# Designing an antibody Fv against ARAP1

The target is human Arf-GAP with Rho-GAP domain, ANK repeat and PH domain-containing protein 1 (ARAP1).

Target sequence: ASMGDTLSEQQLGDSDIPVIVYRCVDYITQCGLTSEGIYRKCGQTSKTQRLLESLRQDARSVHLKEGEQHVDDVSSALKRFLRDLPDGLFTRAQRLTWLEASEIEDEEEKVSRYRELLVRLPPVNRATVKALISHLYCVQCFSDTNQMNVHNLAIVFGPTLFQTDGQDYKAGRVVEDLINHYVVVF

Starting Fv, numbered sequentially along each chain: VH: QVQLQESGPGLVKPSQTLSLTCSFSGFSLSTYGVAVGWIRQPSGKGLEWLAHIYWDDDKYYNPSLKSRLTISKDTSKNQVSLKITSVTAADTAVYFCAHRGWLTGYFDYWGQGTLVTVSS VL: DIQMTQSTSSLSASVGDRVTITCRASQSIRSSLNWYQQKPGKAVKLLIYYASSLESGVPSRFSGSGSGTDYTLTISSLQQEDFATYFCHQDYRLPYTFGQGTKLEIK

The two are predicted to dock like this:
Amino acid sequence: ASMGDTLSEQQLGDSDIPVIVYRCVDYITQCGLTSEGIYRKCGQTSKTQRLLESLRQDARSVHLKEGEQHVDDVSSALKRFLRDLPDGLFTRAQRLTWLEASEIEDEEEKVSRYRELLVRLPPVNRATVKALISHLYCVQCFSDTNQMNVHNLAIVFGPTLFQTDGQDYKAGRVVEDLINHYVVVF
Amino acid sequence: QVQLQESGPGLVKPSQTLSLTCSFSGFSLSTYGVAVGWIRQPSGKGLEWLAHIYWDDDKYYNPSLKSRLTISKDTSKNQVSLKITSVTAADTAVYFCAHRGWLTGYFDYWGQGTLVTVSS
Amino acid sequence: DIQMTQSTSSLSASVGDRVTITCRASQSIRSSLNWYQQKPGKAVKLLIYYASSLESGVPSRFSGSGSGTDYTLTISSLQQEDFATYFCHQDYRLPYTFGQGTKLEIK
């Protein structure tokens, strides 16, 4: 296990977003938005693992360098960090409630429910969800080039954030809904 | 205390291979995240990054010289080596090796440099 | 490749002066900018990393600033030992590149 396994135990930036999340998101925003298959492609296992170990050890001291760190290694490190969170980004206690919210048929009621659930998250979790979904919204804006639309991102991040084997379609629906309704929900 | 020292041939004839060795103390290339790099400086000119090698043997080269450069390490001897093939007068420079800090891109400790002259 | 330009190759100053050395990148380097000091016959010394962070053991009269493409090194009150050549260096994207240097000379 790394130093401080929970989200709140991570080094935090100015907006209460874990520095490890910020480093990865920032790098991909600067270098990876036009990369074909970003987040869907897997990085090299050994390079991803080494990067993640370094970020867990001291994220503040890591400055990612274009040409040394491949964007797929960085995206894979972020996904692995999120997947390995002991309580998950949406927390174990609220996981089922989030998944059930995705089944609400009335769109306005569903959006209202998501806003309510966000308020109930611990502050670091809420800030991290907002930063990540904001980033994914930006990624899908470049889908003509990177081939990653909202649906594709939801397939990747649903299982990642809800820590499933990819067989729970509700997890993807939550992510897709949050990206599609980003402006209204956040 | 971190120290690095370059050694090289001093004089090399054109078309030969230039071999440089960096011997260091105060750190180990078995330490996670550590790298050693090579930078050169032609007389009266600026600095040019050549290559660096990480503790896990990952290597990076300046693309303008990549086909001519080989960097390697001997962790047990605390040494890093650089070879430059097919040298010309343009390779005349002071050659420095330098330590890269904890997963950063800057070079925090440098050797004194060794002059290499390429002359027929 | 990212080009690093130090527009002034030589600068004359007196002990006690405030000195500013500039460095411009051909594109944004997101504060991945370092400053080094070089004296003849001596190892190159790191002064500033990540645009504004002072390396341990470097006197507080040295400071760095800037972002994007434009960066500066400032020496607030020049000392005798500060006469040297100063290089900027970007470590944002390979190949890493240096400015051509600014030689600070005694007036």

Every structure and binding effect described here is computed rather than measured.

## Heavy-chain Y60K and light-chain R30Q

Heavy-chain Tyr60, in CDR-H2, rests against target Glu68 and hydrogen-bonds to its backbone. Light-chain Arg30, in CDR-L1, forms a salt bridge with target Asp26 and touches target Gln30. Can lysine and glutamine take their places?

Result: The candidate ranks far worse than the starting design, which remains the incumbent. No reliable binding pose emerges. Losing aromatic packing and a charge pair is a plausible cause, but the mutations cannot be judged separately.

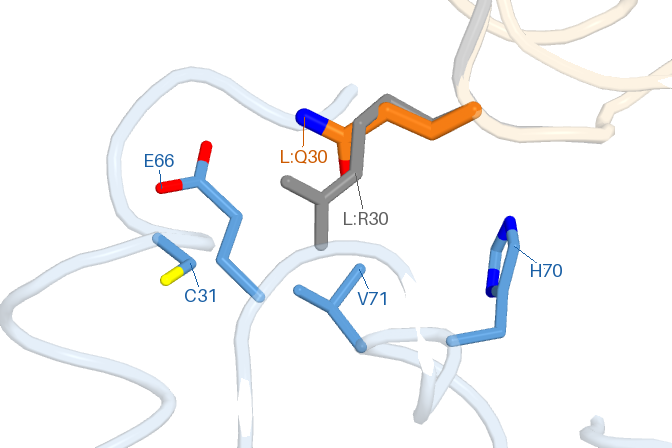
Light-chain R30Q, with the old binder overlaid on the new pose, showing the old side chain in gray, the new in orange, and target Cys31, Glu66, His70 and Val71 in blue. Throughout, dashed lines are the polar contacts of just the one model drawn; some don't hold up in repeat predictions, and the text doesn't count them.

## Light-chain R30L/S32D

Light-chain Arg30 pairs with target Asp26, while its CDR-L1 neighbor Ser32 only grazes target Lys65. What happens with leucine and aspartate here?

Result: The pair underperforms badly in silico and is dropped. The Fv finds no convincing placement. Both candidates so far remove Arg30, which suggests that its salt bridge matters, though neither isolates it.

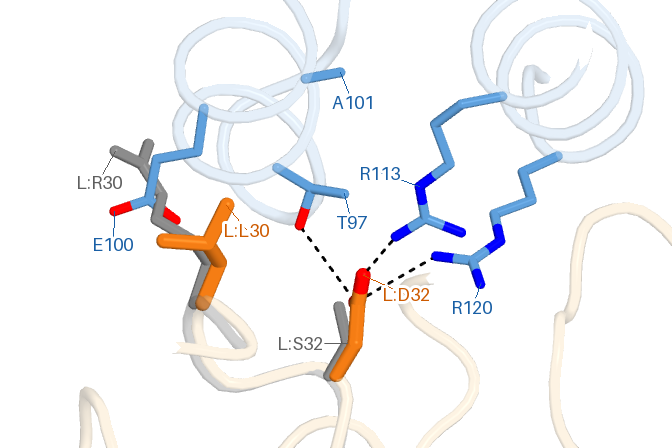
Light-chain R30L/S32D, with the old binder overlaid on the new pose, near target Thr97, Glu100, Arg113 and Arg120.

## Heavy-chain A35G/G37S

Neither Ala35 nor Gly37, in heavy-chain CDR-H1, touches the target consistently. Does it matter if one loses its methyl group and the other gains a small polar side chain?

Result: The candidate ranks better and becomes the incumbent. The new residues make no steady contact either, but heavy-chain Trp102 and Leu103 now lean on target Leu51, while heavy-chain His52 loses its hydrogen bond to target Glu68. Together, the mutations may let CDR-H3 settle against a hydrophobic patch.

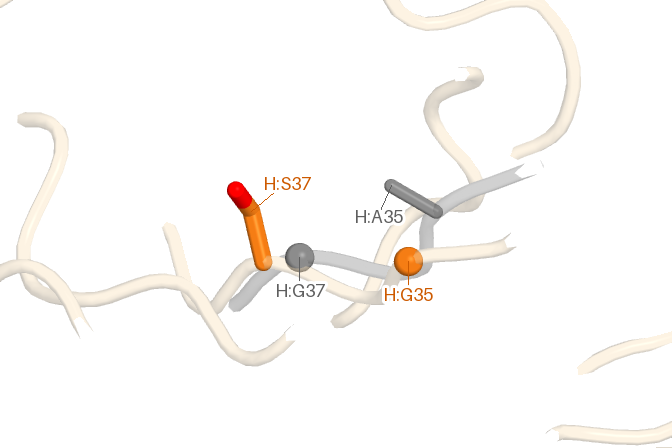
Heavy-chain A35G/G37S, with no target residue close enough to draw.

## Heavy-chain S37G and light-chain S53N

Heavy-chain Ser37 and light-chain Ser53, the latter in CDR-L2, both lack a steady target partner. What if the first returns to glycine and the second becomes asparagine?

Result: The ranking is about the same, so the incumbent stays. Neither new residue engages the target. Heavy-chain His52 regains its bond to target Glu68, and light-chain Tyr96 packs against that glutamate, without a net predicted benefit.

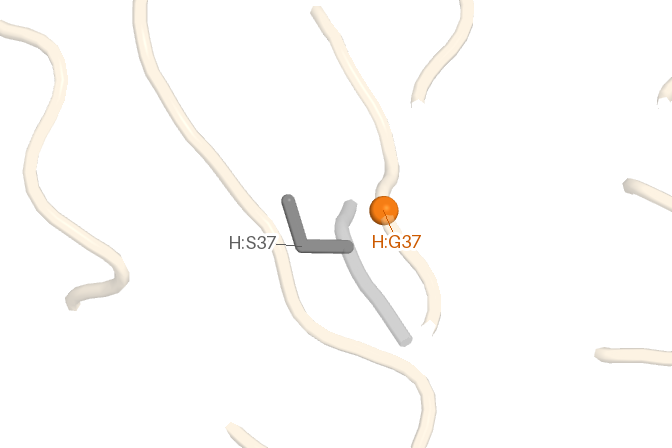
Heavy-chain S37G, with no target residue within drawing range.

## Light-chain L94H

Light-chain Leu94, in CDR-L3, lies against target Gly67 and Glu68 and shares a backbone-to-backbone hydrogen bond with target Glu66. Can histidine do the same job?

Result: The mutation is computed to be strongly unfavorable and is discarded. No dependable pose remains. Histidine has the same backbone groups, so the likely problem is its rigid, polar ring, which may not fit where leucine meets the target loop.

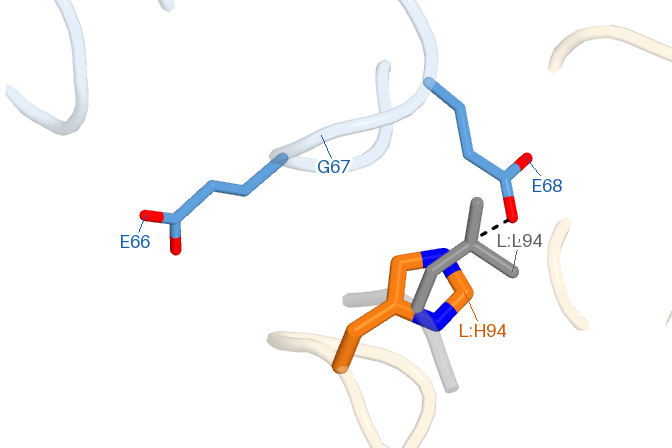
Light-chain L94H beside target Glu66, Gly67 and Glu68.

## Heavy-chain V34M

Heavy-chain Val34, in CDR-H1, has no lasting target contact. What does a longer, more flexible methionine do here?

Result: The mutation is computed to be roughly neutral and is not kept. Met34 makes no steady contact either, and heavy-chain Tyr32 stops packing against target Arg50 at little apparent cost.

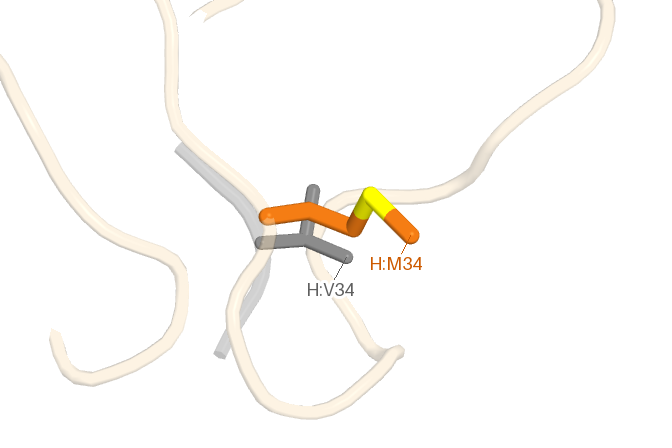
Heavy-chain V34M, with no target residue near enough to show.

## Heavy-chain W102Y

Heavy-chain Trp102, in CDR-H3, presses against Arg50 and Leu51 on a target helix. How does a smaller aromatic ring compare?

Result: The candidate ranks about level with the incumbent, so tryptophan stays. Tyr102 touches target Arg50 and Ser54. Among other shifts, heavy-chain Asp58 gains a salt bridge to target Arg50, while heavy-chain Tyr54 and Leu103 lose packing against target Glu68 and Leu51, respectively. These gains and losses may cancel.

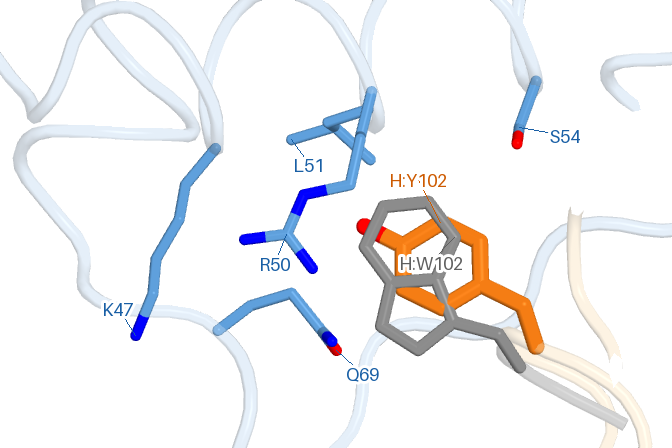
Heavy-chain W102Y among target Lys47, Arg50, Leu51, Ser54 and Gln69.

## Light-chain H89Q

Light-chain His89 sits at the base of CDR-L3, without a steady target contact. Does exchanging its ring for glutamine's flexible amide make a difference?

Result: Glutamine outperforms histidine in silico and is carried forward. It has no stable target partner, and the contacts do not explain the gain. A better fit within the Fv is one possibility.

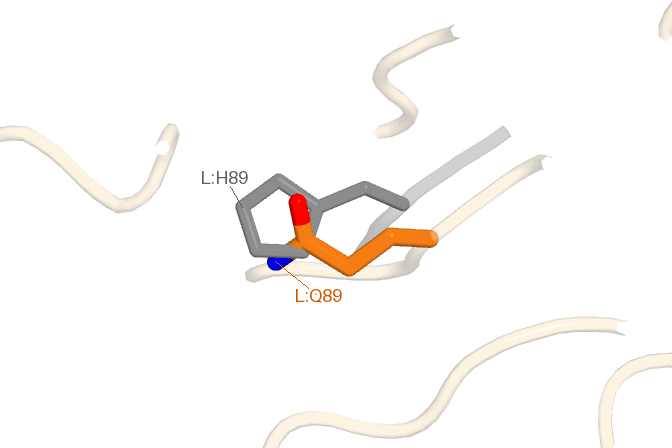
Light-chain H89Q, with no target residue close enough to draw.

## Heavy-chain D58Y

Heavy-chain Asp58, in CDR-H2, forms a salt bridge with target Lys47. What comes of trading that charge for an aromatic surface?

Result: The candidate ranks far worse, and Asp58 is retained. The complex has no trustworthy pose. Tyrosine cannot supply the negative charge that complements the lysine, and its bulk may add to the problem.

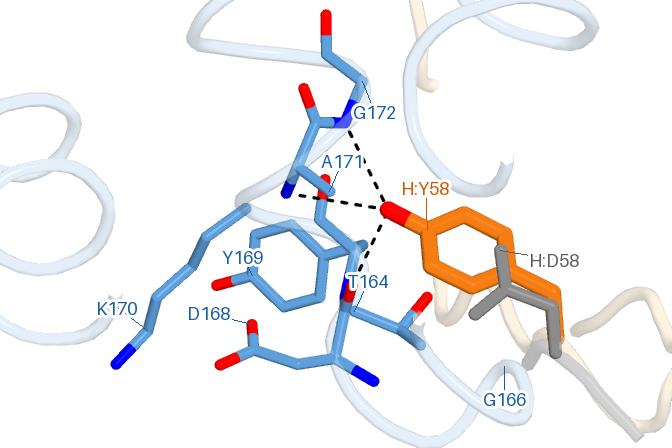
Heavy-chain D58Y, with the old binder overlaid on the new pose, near target Thr164, Asp168, Tyr169 and Lys170.

## Heavy-chain S37G/L103M and light-chain Q89H

Heavy-chain Leu103, in CDR-H3, nestles against target Leu51, Val62 and Gln69, and its backbone bonds to that of target His63. Heavy-chain Ser37 and light-chain Gln89 have no steady contacts. How does methionine fare alongside these two reversions?

Result: The combination underperforms in silico, leaving the incumbent in place. Met103 keeps leucine's contacts except with target Leu51, which heavy-chain Trp102 also loses, although heavy-chain His52 again bonds to target Glu68. Reduced hydrophobic packing, the loss of light-chain Gln89, or both could be responsible.

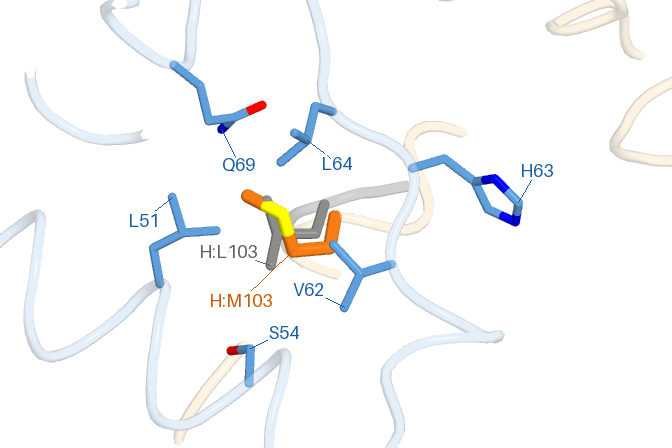
Heavy-chain L103M among target Leu51, Ser54, Val62, His63, Leu64 and Gln69.

## Heavy-chain V34M/S37G

Heavy-chain Val34 and Ser37 make no regular target contact, and each mutation has appeared in a candidate that ranked level. What do they do together, with light-chain Gln89 present?

Result: The pair is computed to be favorable and joins the incumbent. Neither residue engages the target directly. Heavy-chain His52 recovers its bond to target Glu68, heavy-chain Trp102 leaves target Leu51, and heavy-chain Arg100 approaches the similarly charged target Lys65. These mixed changes do not explain the gain, which may come from how the two residues shape CDR-H1 together.

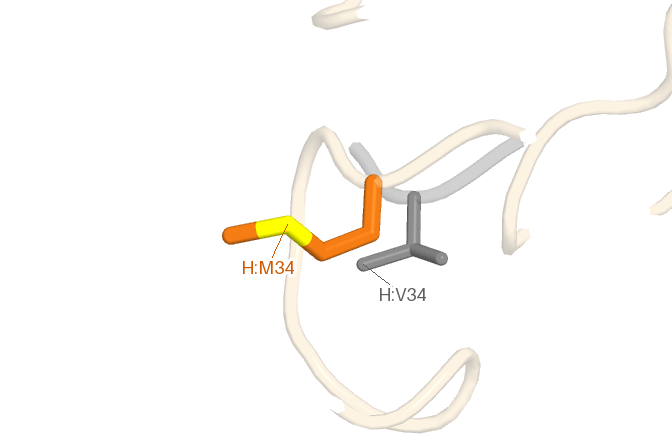
Heavy-chain V34M, with no target residue within drawing range.

## Heavy-chain T104E

Heavy-chain Thr104, in CDR-H3, only brushes target Ser61 and Lys65. What happens with a glutamate near that lysine?

Result: The candidate underperforms by a wide margin in silico and is set aside. No well-defined pose is found. Glutamate may be too long for the space, or its charge may be unwelcome because light-chain Asp91 already pairs with target Lys65.

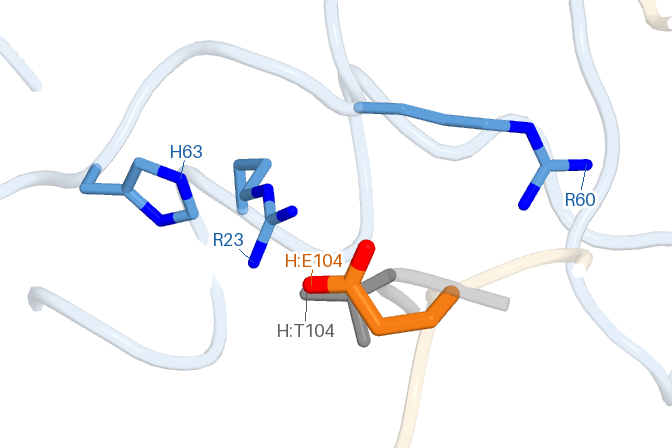
Heavy-chain T104E, with the old binder overlaid on the new pose, near target Arg23, Arg60 and His63.

## Light-chain S28D

Light-chain Ser28, in CDR-L1, has no consistent target partner. How is a negative charge received here?

Result: The ranking hardly moves, and serine stays. Asp28 makes no steady contact, which may be why it is tolerated. Light-chain Tyr96 gains packing against target Glu68, while light-chain Arg93 loses its salt bridge to target Glu66.

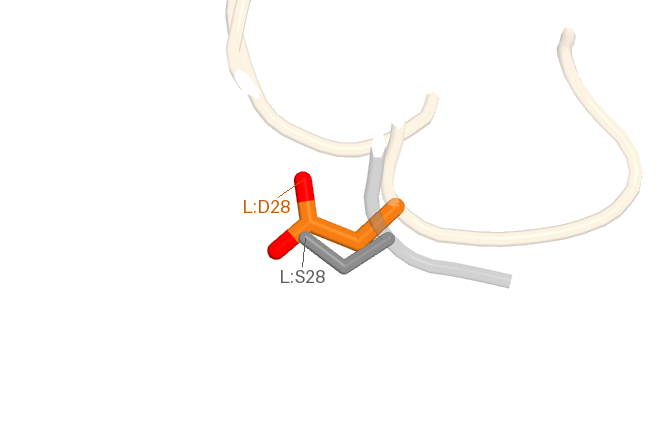
Light-chain S28D, with no target residue near enough to show.

## Heavy-chain H99R and light-chain Q89H

Heavy-chain His99 and light-chain Gln89 lie at the bases of CDR-H3 and CDR-L3, neither steadily touching the target. What follows from putting arginine and histidine there?

Result: The pair is computed to be strongly unfavorable, and the incumbent stands. Neither new residue holds a target contact, yet the interface shifts. Heavy-chain Asp56 switches from target Arg50 to Lys47, heavy-chain Tyr32 rearranges its hydrogen bonds, and heavy-chain Tyr60 loses its bond to the backbone of target Glu68. Arginine may disturb the loop base, but giving up Gln89 probably contributes too.

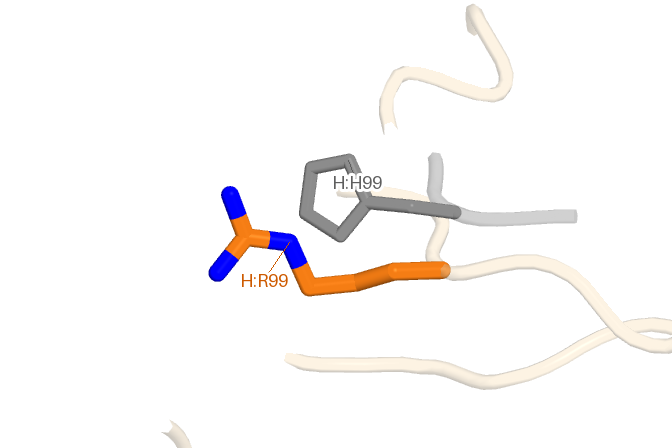
Heavy-chain H99R, with no target residue close enough to draw.

## The final design

The best design carries heavy-chain V34M/A35G and light-chain H89Q, with heavy-chain position 37 back at glycine. It ranks far better than the start, and its interface is predicted with moderate confidence.

Final sequence: VH: QVQLQESGPGLVKPSQTLSLTCSFSGFSLSTYGMGVGWIRQPSGKGLEWLAHIYWDDDKYYNPSLKSRLTISKDTSKNQVSLKITSVTAADTAVYFCAHRGWLTGYFDYWGQGTLVTVSS VL: DIQMTQSTSSLSASVGDRVTITCRASQSIRSSLNWYQQKPGKAVKLLIYYASSLESGVPSRFSGSGSGTDYTLTISSLQQEDFATYFCQQDYRLPYTFGQGTKLEIK

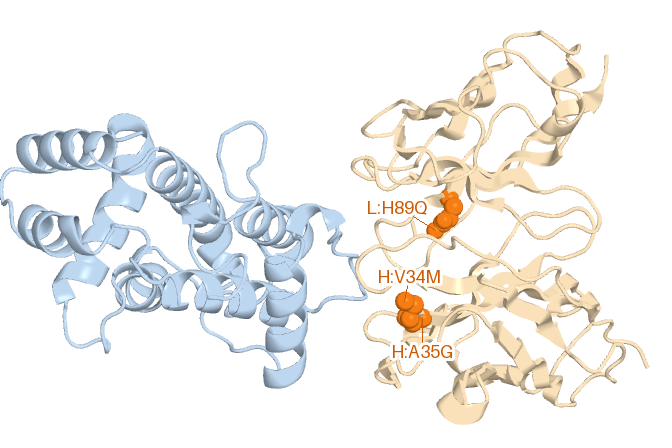
The final complex, with the target in pale blue, the binder in pale orange, and side chains that differ from the start as orange spheres.

## What does ARAP1 want from a binder?

The predictions favor a close fit to the target loop from Lys65 to Glu68. Target Glu68 takes hydrogen bonds from heavy-chain His52, Tyr54 and Tyr60 and light-chain Tyr96, plus a salt bridge from heavy-chain Arg100. Light-chain Asp91 and Arg93 complement target Lys65 and Glu66, while light-chain Tyr92 and Leu94 hold that loop's backbone.

On the target helices, the favored designs keep opposite charges paired: heavy-chain Asp56 and Asp58 with target Arg50 and Lys47, and light-chain Arg30 with target Asp26. Aromatic rings at heavy-chain positions 32 and 102 cover target Arg50, with tryptophan and tyrosine comparable at 102. Hydrophobic heavy-chain Leu103 meets target Leu51 and Val62.

The predictions disfavor light-chain L94H and heavy-chain D58Y and T104E individually. Replacing light-chain Arg30 or heavy-chain Tyr60, His99 or Leu103 also looks risky, though that evidence comes only from combinations. All the retained mutations lack steady target contacts, so the predictions favor preserving the contact residues and tuning the positions that support their loops.